# A minibinder on the strands of a MORN repeat protein

The target was a MORN repeat variant from Dokdonia pacifica, possibly a single domain of it, and the starting design was an 87-residue minibinder. All structures and binding effects described here were computed, not measured.

Target sequence: MERVNIEKLEGSFLDGGGEKYVYFYNGKPFTGIAVEYYYEVGNLVFGEEEYHNGYQDGWIRYYHRNGQLDTEYKNINNQTVPGTYKEYDENGVLIHGM

Starting design: MSLYEEVVDRYLKLGMKPSVEELDVVVNALAAVKRLKNRGKDVEAFVDVLEGEDSTTLIVYLKVDGELRPVARVVRSKDGKVKIEKL

Predicted structure:
């Protein structure tokens, strides 16, 4: 899948309280992986979000600064799949799941 | 207690389980908190669960750099209809 820095996508991803994240790239609905980096490091991956036709579809993952998985959940048809949300500490120990 | 666990606990006390729509807005809020924190914002999420005669209402709030505002409302009627409002 195409990996694109989220800063190059057009749309809103900051309205998280029930909003759908719709992204465009080069004037077309985005299909690929939106990548966000830690601000301080610039090349350290903070998050990866899978998109299809502008909407979240597939896995959403956030990472601790040490590269360990922080959070993951899956979307199908722009809806969170129950049972897929997991949060982990910096040592890979599960904190929360739903 | 996480935001998710709080929502589940509040619904359980009402004899209920959160719907897919209610869980979705909670997950989206948790994701928004992580993104906003990475962008240097002071952010926290809150929920409120209000039970009425005909419905249960979930309200999700974000407090961003000291400003609190609702960002989603999910109303689930007794007949099972679900209405989502993005604020």
């Amino acid at each position: 899948m195409e990996r694109v820095n989220i800063e190059k996508l057009e749309g809103s991803f900051l309205d998280g309280g029930g909003e759908k994240y719709v992204y465009f790239y080069n004037g077309k609905p985005f299909t690929g992986i939106a990548v966000e980096y830690y601000y301080e490091v610039g090349n350290l991956v903070f998050g990866e979000e899978e998109y299809h036709n502008g909407y979240q579809d597939g896995w959403i993952r956030y990472y601790h600064r040490n590269g360990q998985l922080d959070t993951e959940y899956k979307n199908i048809n722009n809806q969170t799949v129950p049972g897929t949300y997991k949060e982990y500490d910096e040592n890979g120990v599960l904190i929360h799941g739903m | 207690m996480s935001l998710y666990e709080e929502v589940v606990d509040r619904y359980l006390k009402l004899g209920m389980k959160p719907s897919v729509e209610e869980l979705d807005v909670v997950v989206n809020a948790l994701a928004a908190v992580k993104r906003l924190k990475n962008r240097g914002k002071d952010v926290e999420a809150f929920v409120d669960v209000l039970e009425g005669e005909d419905s249960t209402t979930l309200i999700v709030y974000l407090k961003v750099d000291g400003e609190l505002r609702p960002v989603a409302r999910v109303v689930r009627s007794k007949d099972g209809k679900v209405k989502i409002e993005k604020l």

The binder lay with helix 2 across the target's strands. In the middle, its V27, L30 and A31 rested on a patch formed by the target's Y62, Y73 and Y85. Toward one end, its K34, R35, N38 and R39 met target carboxylates. Toward the other, its V20 and D24 touched the target loop containing Q79, T80 and P82, while helix 1 lay beside the target's C-terminus.

Each variant added replacements to the working design, the best so far, and was compared with it.

## Helix 2 and the tyrosine patch

The variant V27R+A29S was predicted to bind far worse, and no reliable pose emerged. V27 had nestled among the target's Y73, T80, Y85 and M98, whereas A29 had no lasting contact. A long, charged arginine probably suited that largely nonpolar site poorly.

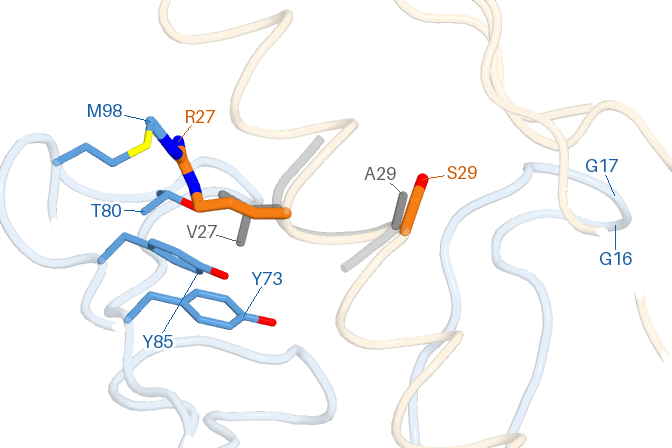
V27R+A29S near target Y73, T80, Y85 and M98, with old side chains gray, new ones orange and target residues blue. The close-ups each come from a single predicted structure, whose polar contacts are dashed; the discussion ignores those that don't recur across predictions.

S2P+E5R+D24E+A32Y also ranked far worse and could not be placed with confidence. S2 and E5 had contacted the target's H96, D24 had hydrogen-bonded to its T80, and A32 had been free. Without a pose, the cause remained open.

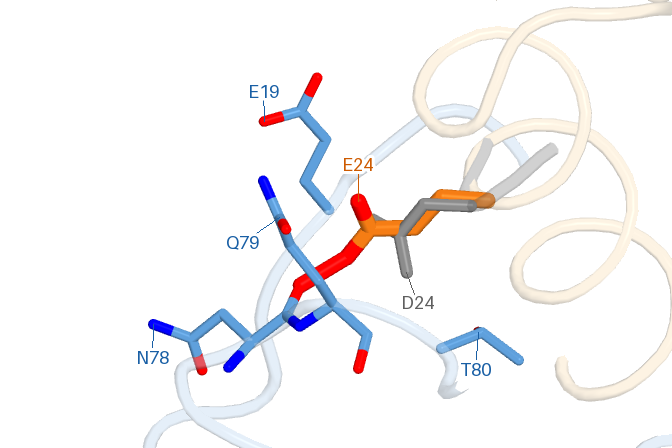
D24E beside target N78, Q79 and T80.

The calculation strongly disfavored V25I+V27G+A29V+K34I, again leaving the pose uncertain. Glycine removed the side chain that filled the tyrosine patch and tends to destabilize helices. Isoleucine could not reproduce K34's salt bridges with the target's D70 and E87. Either loss might have mattered.

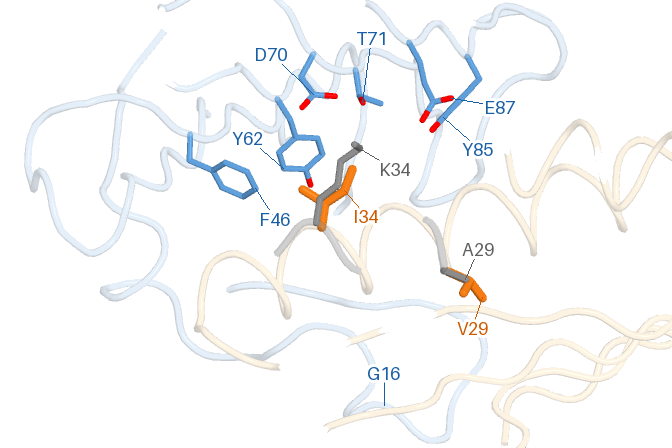
K34I+A29V with target Y62, D70, T71 and E87.

V25E+L36F ranked about the same as the working design and was not kept. V25 had only grazed the target's G16, and neither new side chain made a lasting contact. The binder's R35 gained a salt bridge with target E36, without evident benefit.

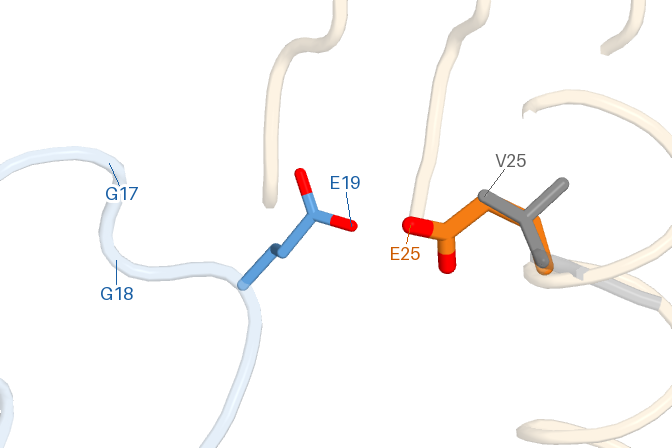
V25E near target G17, G18 and E19.

D24E+L30N was expected to be a much weaker binder. The longer glutamate still touched the target's Q79 and T80 but lost the hydrogen bonds to T80, suggesting that aspartate's reach suited this loop. Asparagine scarcely met target Y85, which leucine had covered, and the pose shifted.

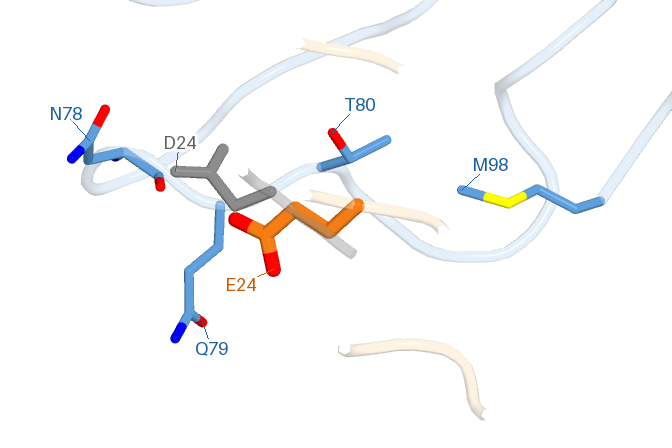
D24E with target N78, Q79, T80 and M98.

V27A+L87Y was predicted to weaken binding greatly. Of valine's partners, alanine kept only the target's Y73, while position 87 stayed out of contact. The binder moved, and its D24 lost the hydrogen bonds to target T80. With the arginine and glycine variants, this suggested that position 27 needed moderate nonpolar bulk.

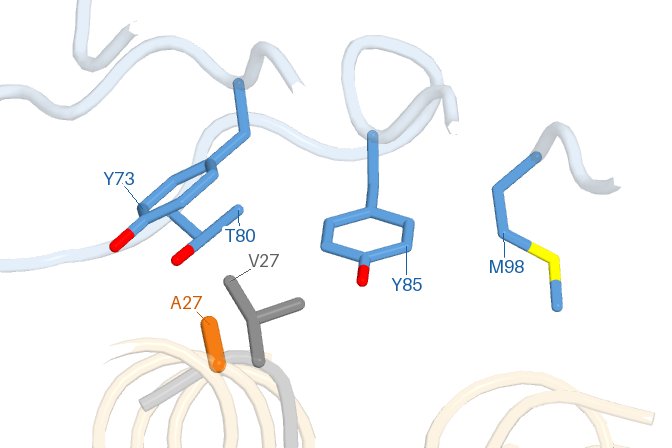
V27A among target Y73, T80, Y85 and M98.

V20R+A31I+L36E+V60M ranked worse. Arginine kept the target's P82 but not Q79, and positions 36 and 60 made no lasting contact. Isoleucine touched target Y62 and Y73 as alanine had, yet the binder's V27 lost target T80 and its K34 lost target Y62. Extra bulk at 31 may have disturbed these neighbors.

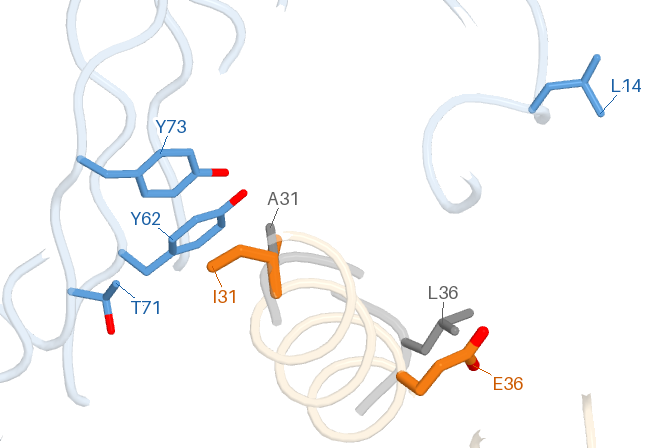
A31I+L36E with target Y62, T71 and Y73.

## The polar contacts along helix 2

L23Y+D24L+V25A+N38Y was disfavored by the calculation. The binder's Y23 made new hydrogen bonds to the target backbone, including at G83 and Y85. However, leucine at 24 lost the bonds to target T80, and tyrosine at 38 traded those to target E36 and Y37 for packing. The pose shifted, and the gains apparently did not cover the losses.

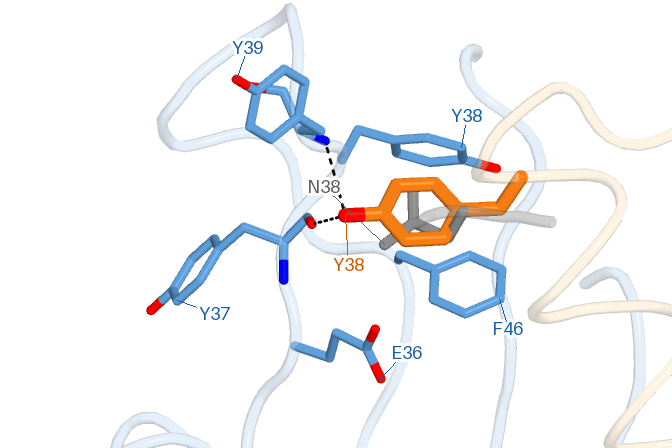
N38Y beside target E36, Y37, Y38 and F46.

V25A+N28D+R35H+L87I was predicted to bind worse. D28 gained a salt bridge with the target's K20. Histidine at 35 hydrogen-bonded to target E36, E49 and Y62 but lacked arginine's salt bridge with E49, and the binder's A31 lost target Y73. A mostly neutral histidine may have served this acidic area less well.

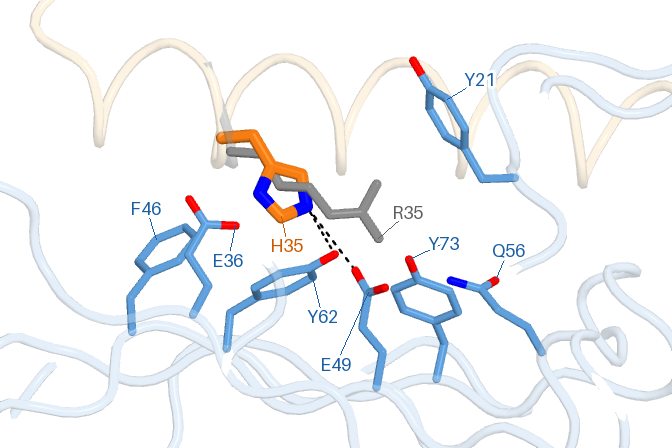
R35H among target E36, F46, E49 and Y62.

Y4V+L30R+N38D+S55E was expected to be a weaker binder. R30 left the target's Y85 for salt bridges with its D70 and E87, and D38 left target E36 for R65. Despite these new charge pairs, the binder shifted, its V27 losing target T80 and its A31 losing target Y73. Poorer central packing was a plausible cost.

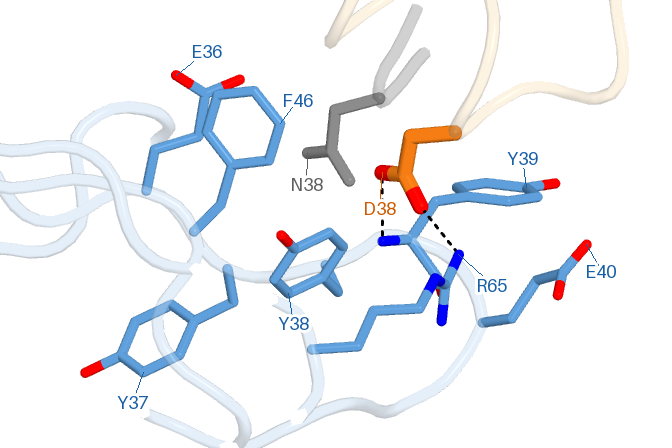
N38D with target E36, Y38, Y39 and R65.

## Beside the target's C-terminal strands

V26K+A29E ranked far worse and gave no dependable pose. V26 had only brushed the target's M98, and A29 had no lasting partner, so lost contacts did not explain the result. The new charges may have upset the binder's own packing.

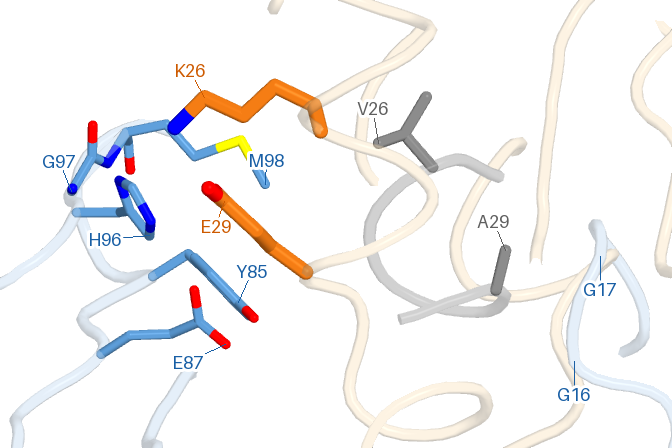
A29E+V26K laid onto the earlier design's pose, near target Y85, E87 and M98.

V20P+L30K was predicted to bind better and became the working design. Like leucine, lysine lay against the target's Y85, but it also touched M98 and formed a salt bridge with E87. Its hydrocarbon stem and charged tip seemed suited to this boundary between aromatic and acidic residues. Proline, often comfortable at the start of a helix, kept target P82. Neither replacement was tested alone.

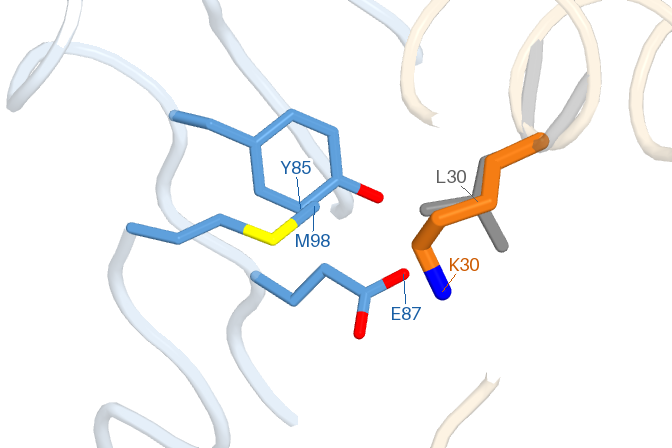
L30K with target Y85, E87 and M98.

The calculation favored Y4D+V8K+L23I+V47P, which was carried forward on top of V20P+L30K. Where V8 had no lasting contact, K8 hydrogen-bonded to the backbone of the target's G97 and lay against M98. D4 added target H96 while keeping M98, I23 kept M98 but lost P82, and P47 stayed out of contact. The binder's P18 and V26 also met target M98, and its S2 bonded to H96. A closer hold on the target's C-terminus may have accounted for the gain.

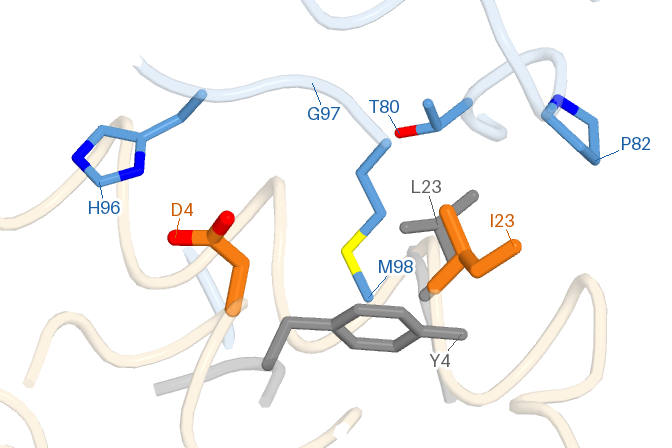
L23I+Y4D beside target P82, H96, G97 and M98.

## The outer edges of the interface

I23F+N38E+S55E+R69K was predicted to weaken binding greatly. Phenylalanine added packing on the target's T80 and P82, but the binder's K8 lost its bond to target G97. Glutamate at 38 lost the hydrogen bond to target E36, which it would tend to repel. Lysine at 69 also failed to keep arginine's salt bridge with target E19.

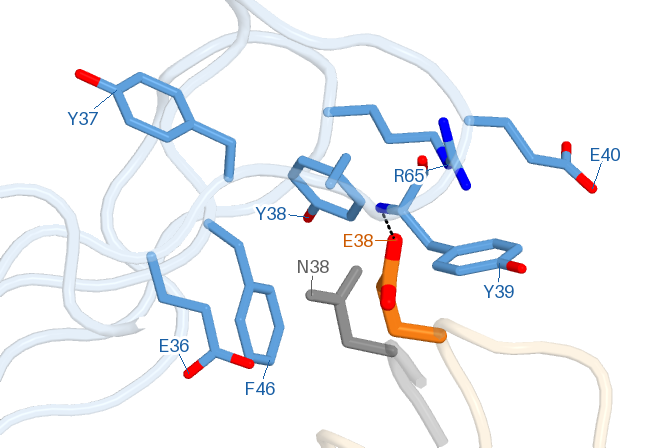
N38E near target E36, Y38, Y39 and F46.

E5Q+L87F left predicted binding essentially unchanged and was not adopted. Glutamine gave up E5's contact with the target's H96, while F87 formed a backbone hydrogen bond with target G16. These peripheral changes were either minor or offset each other.

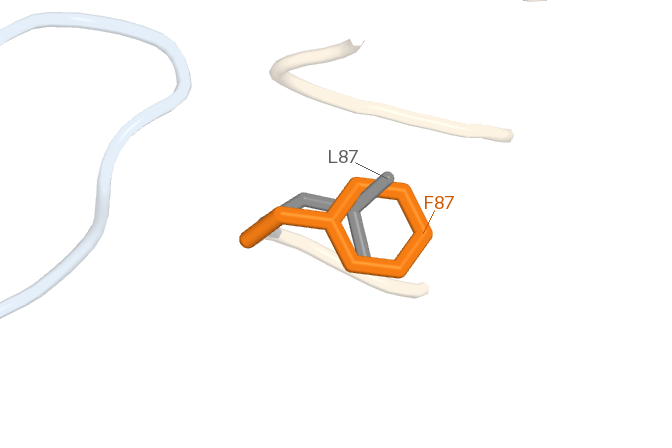
L87F, with no target residue close enough to be drawn.

E5G+P20I+K34I+K86G ranked worse. Isoleucine at 34 packed on the target's F46, Y62 and T71 but lost the salt bridges to D70 and E87, probably a poor exchange. The glycines gave up contacts with target H96 and D15, and the binder's K8 lost target G97. New contacts between I20 and target Q79 evidently did not compensate.

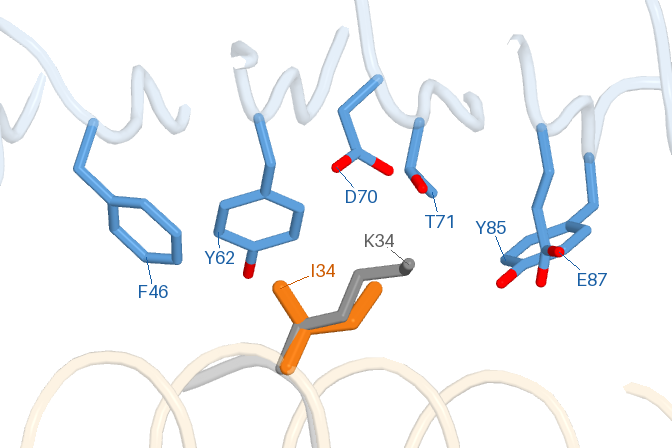
K34I among target F46, Y62, D70, T71 and E87.

D4I+K8V+N38E+A72L was expected to be a far weaker binder. I4 added the target's Y85, but V8 could not supply lysine's hydrogen bond to G97. E38 abandoned target E36 and paired with R65, and the pose shifted. As with aspartate, an acid at 38 may have drawn the helix out of position.

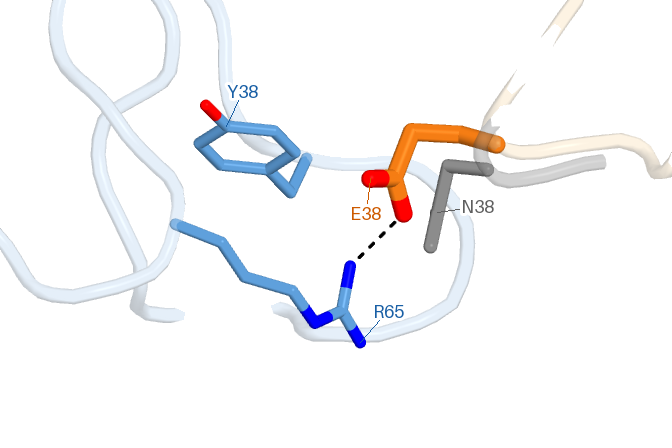
N38E with target Y38 and R65, the old binder laid onto the new pose.

A31M+K34N+R35I+N38M was strongly disfavored by the calculation. M31 kept alanine's tyrosine partners, but N34 and I35 lost the salt bridges to the target's D70, E87 and E49, and M38 lost asparagine's hydrogen bonds. This acidic surface was left with few polar partners, the likely reason for the decline.

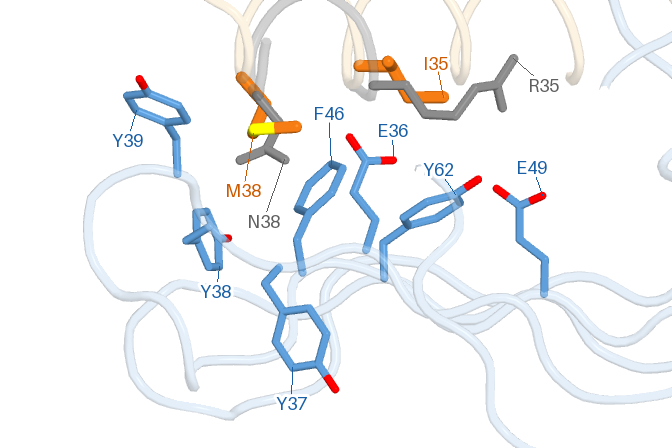
N38M+R35I with target E36, F46, E49 and Y62.

## What the target wanted from a binder

The best design carried Y4D+V8K+V20P+L23I+L30K+V47P. It was predicted to bind far better than the starting design, with a confidently modelled interface.

Final design: MSLDEEVKDRYLKLGMKPSPEEIDVVVNAKAAVKRLKNRGKDVEAFPDVLEGEDSTTLIVYLKVDGELRPVARVVRSKDGKVKIEKL

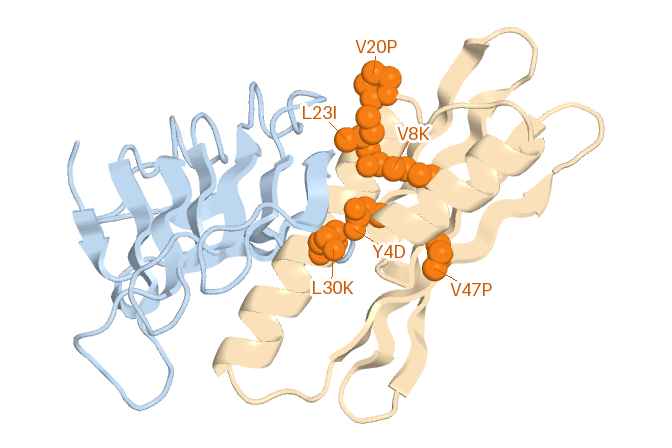
The final complex, with the target pale blue, the binder pale orange and side chains that differ from the start as orange spheres.

The predictions favored a compact nonpolar center on helix 2, with valine at 27 and alanine at 31 against the target's tyrosines. Around it they favored aspartate at 24 for target T80, lysines at 30 and 34 for target E87 and D70, arginine at 35 for target E49, and neutral asparagine at 38 for target E36 and the nearby backbone. At the target's C-terminus, the preferred arrangement had the binder's K8 bonded to G97 and its D4, I23 and V26 against M98.

The calculations argued against shrinking or charging position 27, enlarging 24 or 31, removing the positive charge at 34 or 35, placing an acid at 38, and charging 26 and 29 together. Because replacements always came in groups, these preferences remained inferences. New contacts generally did not improve predicted binding when the central packing or the polar contacts around it were lost.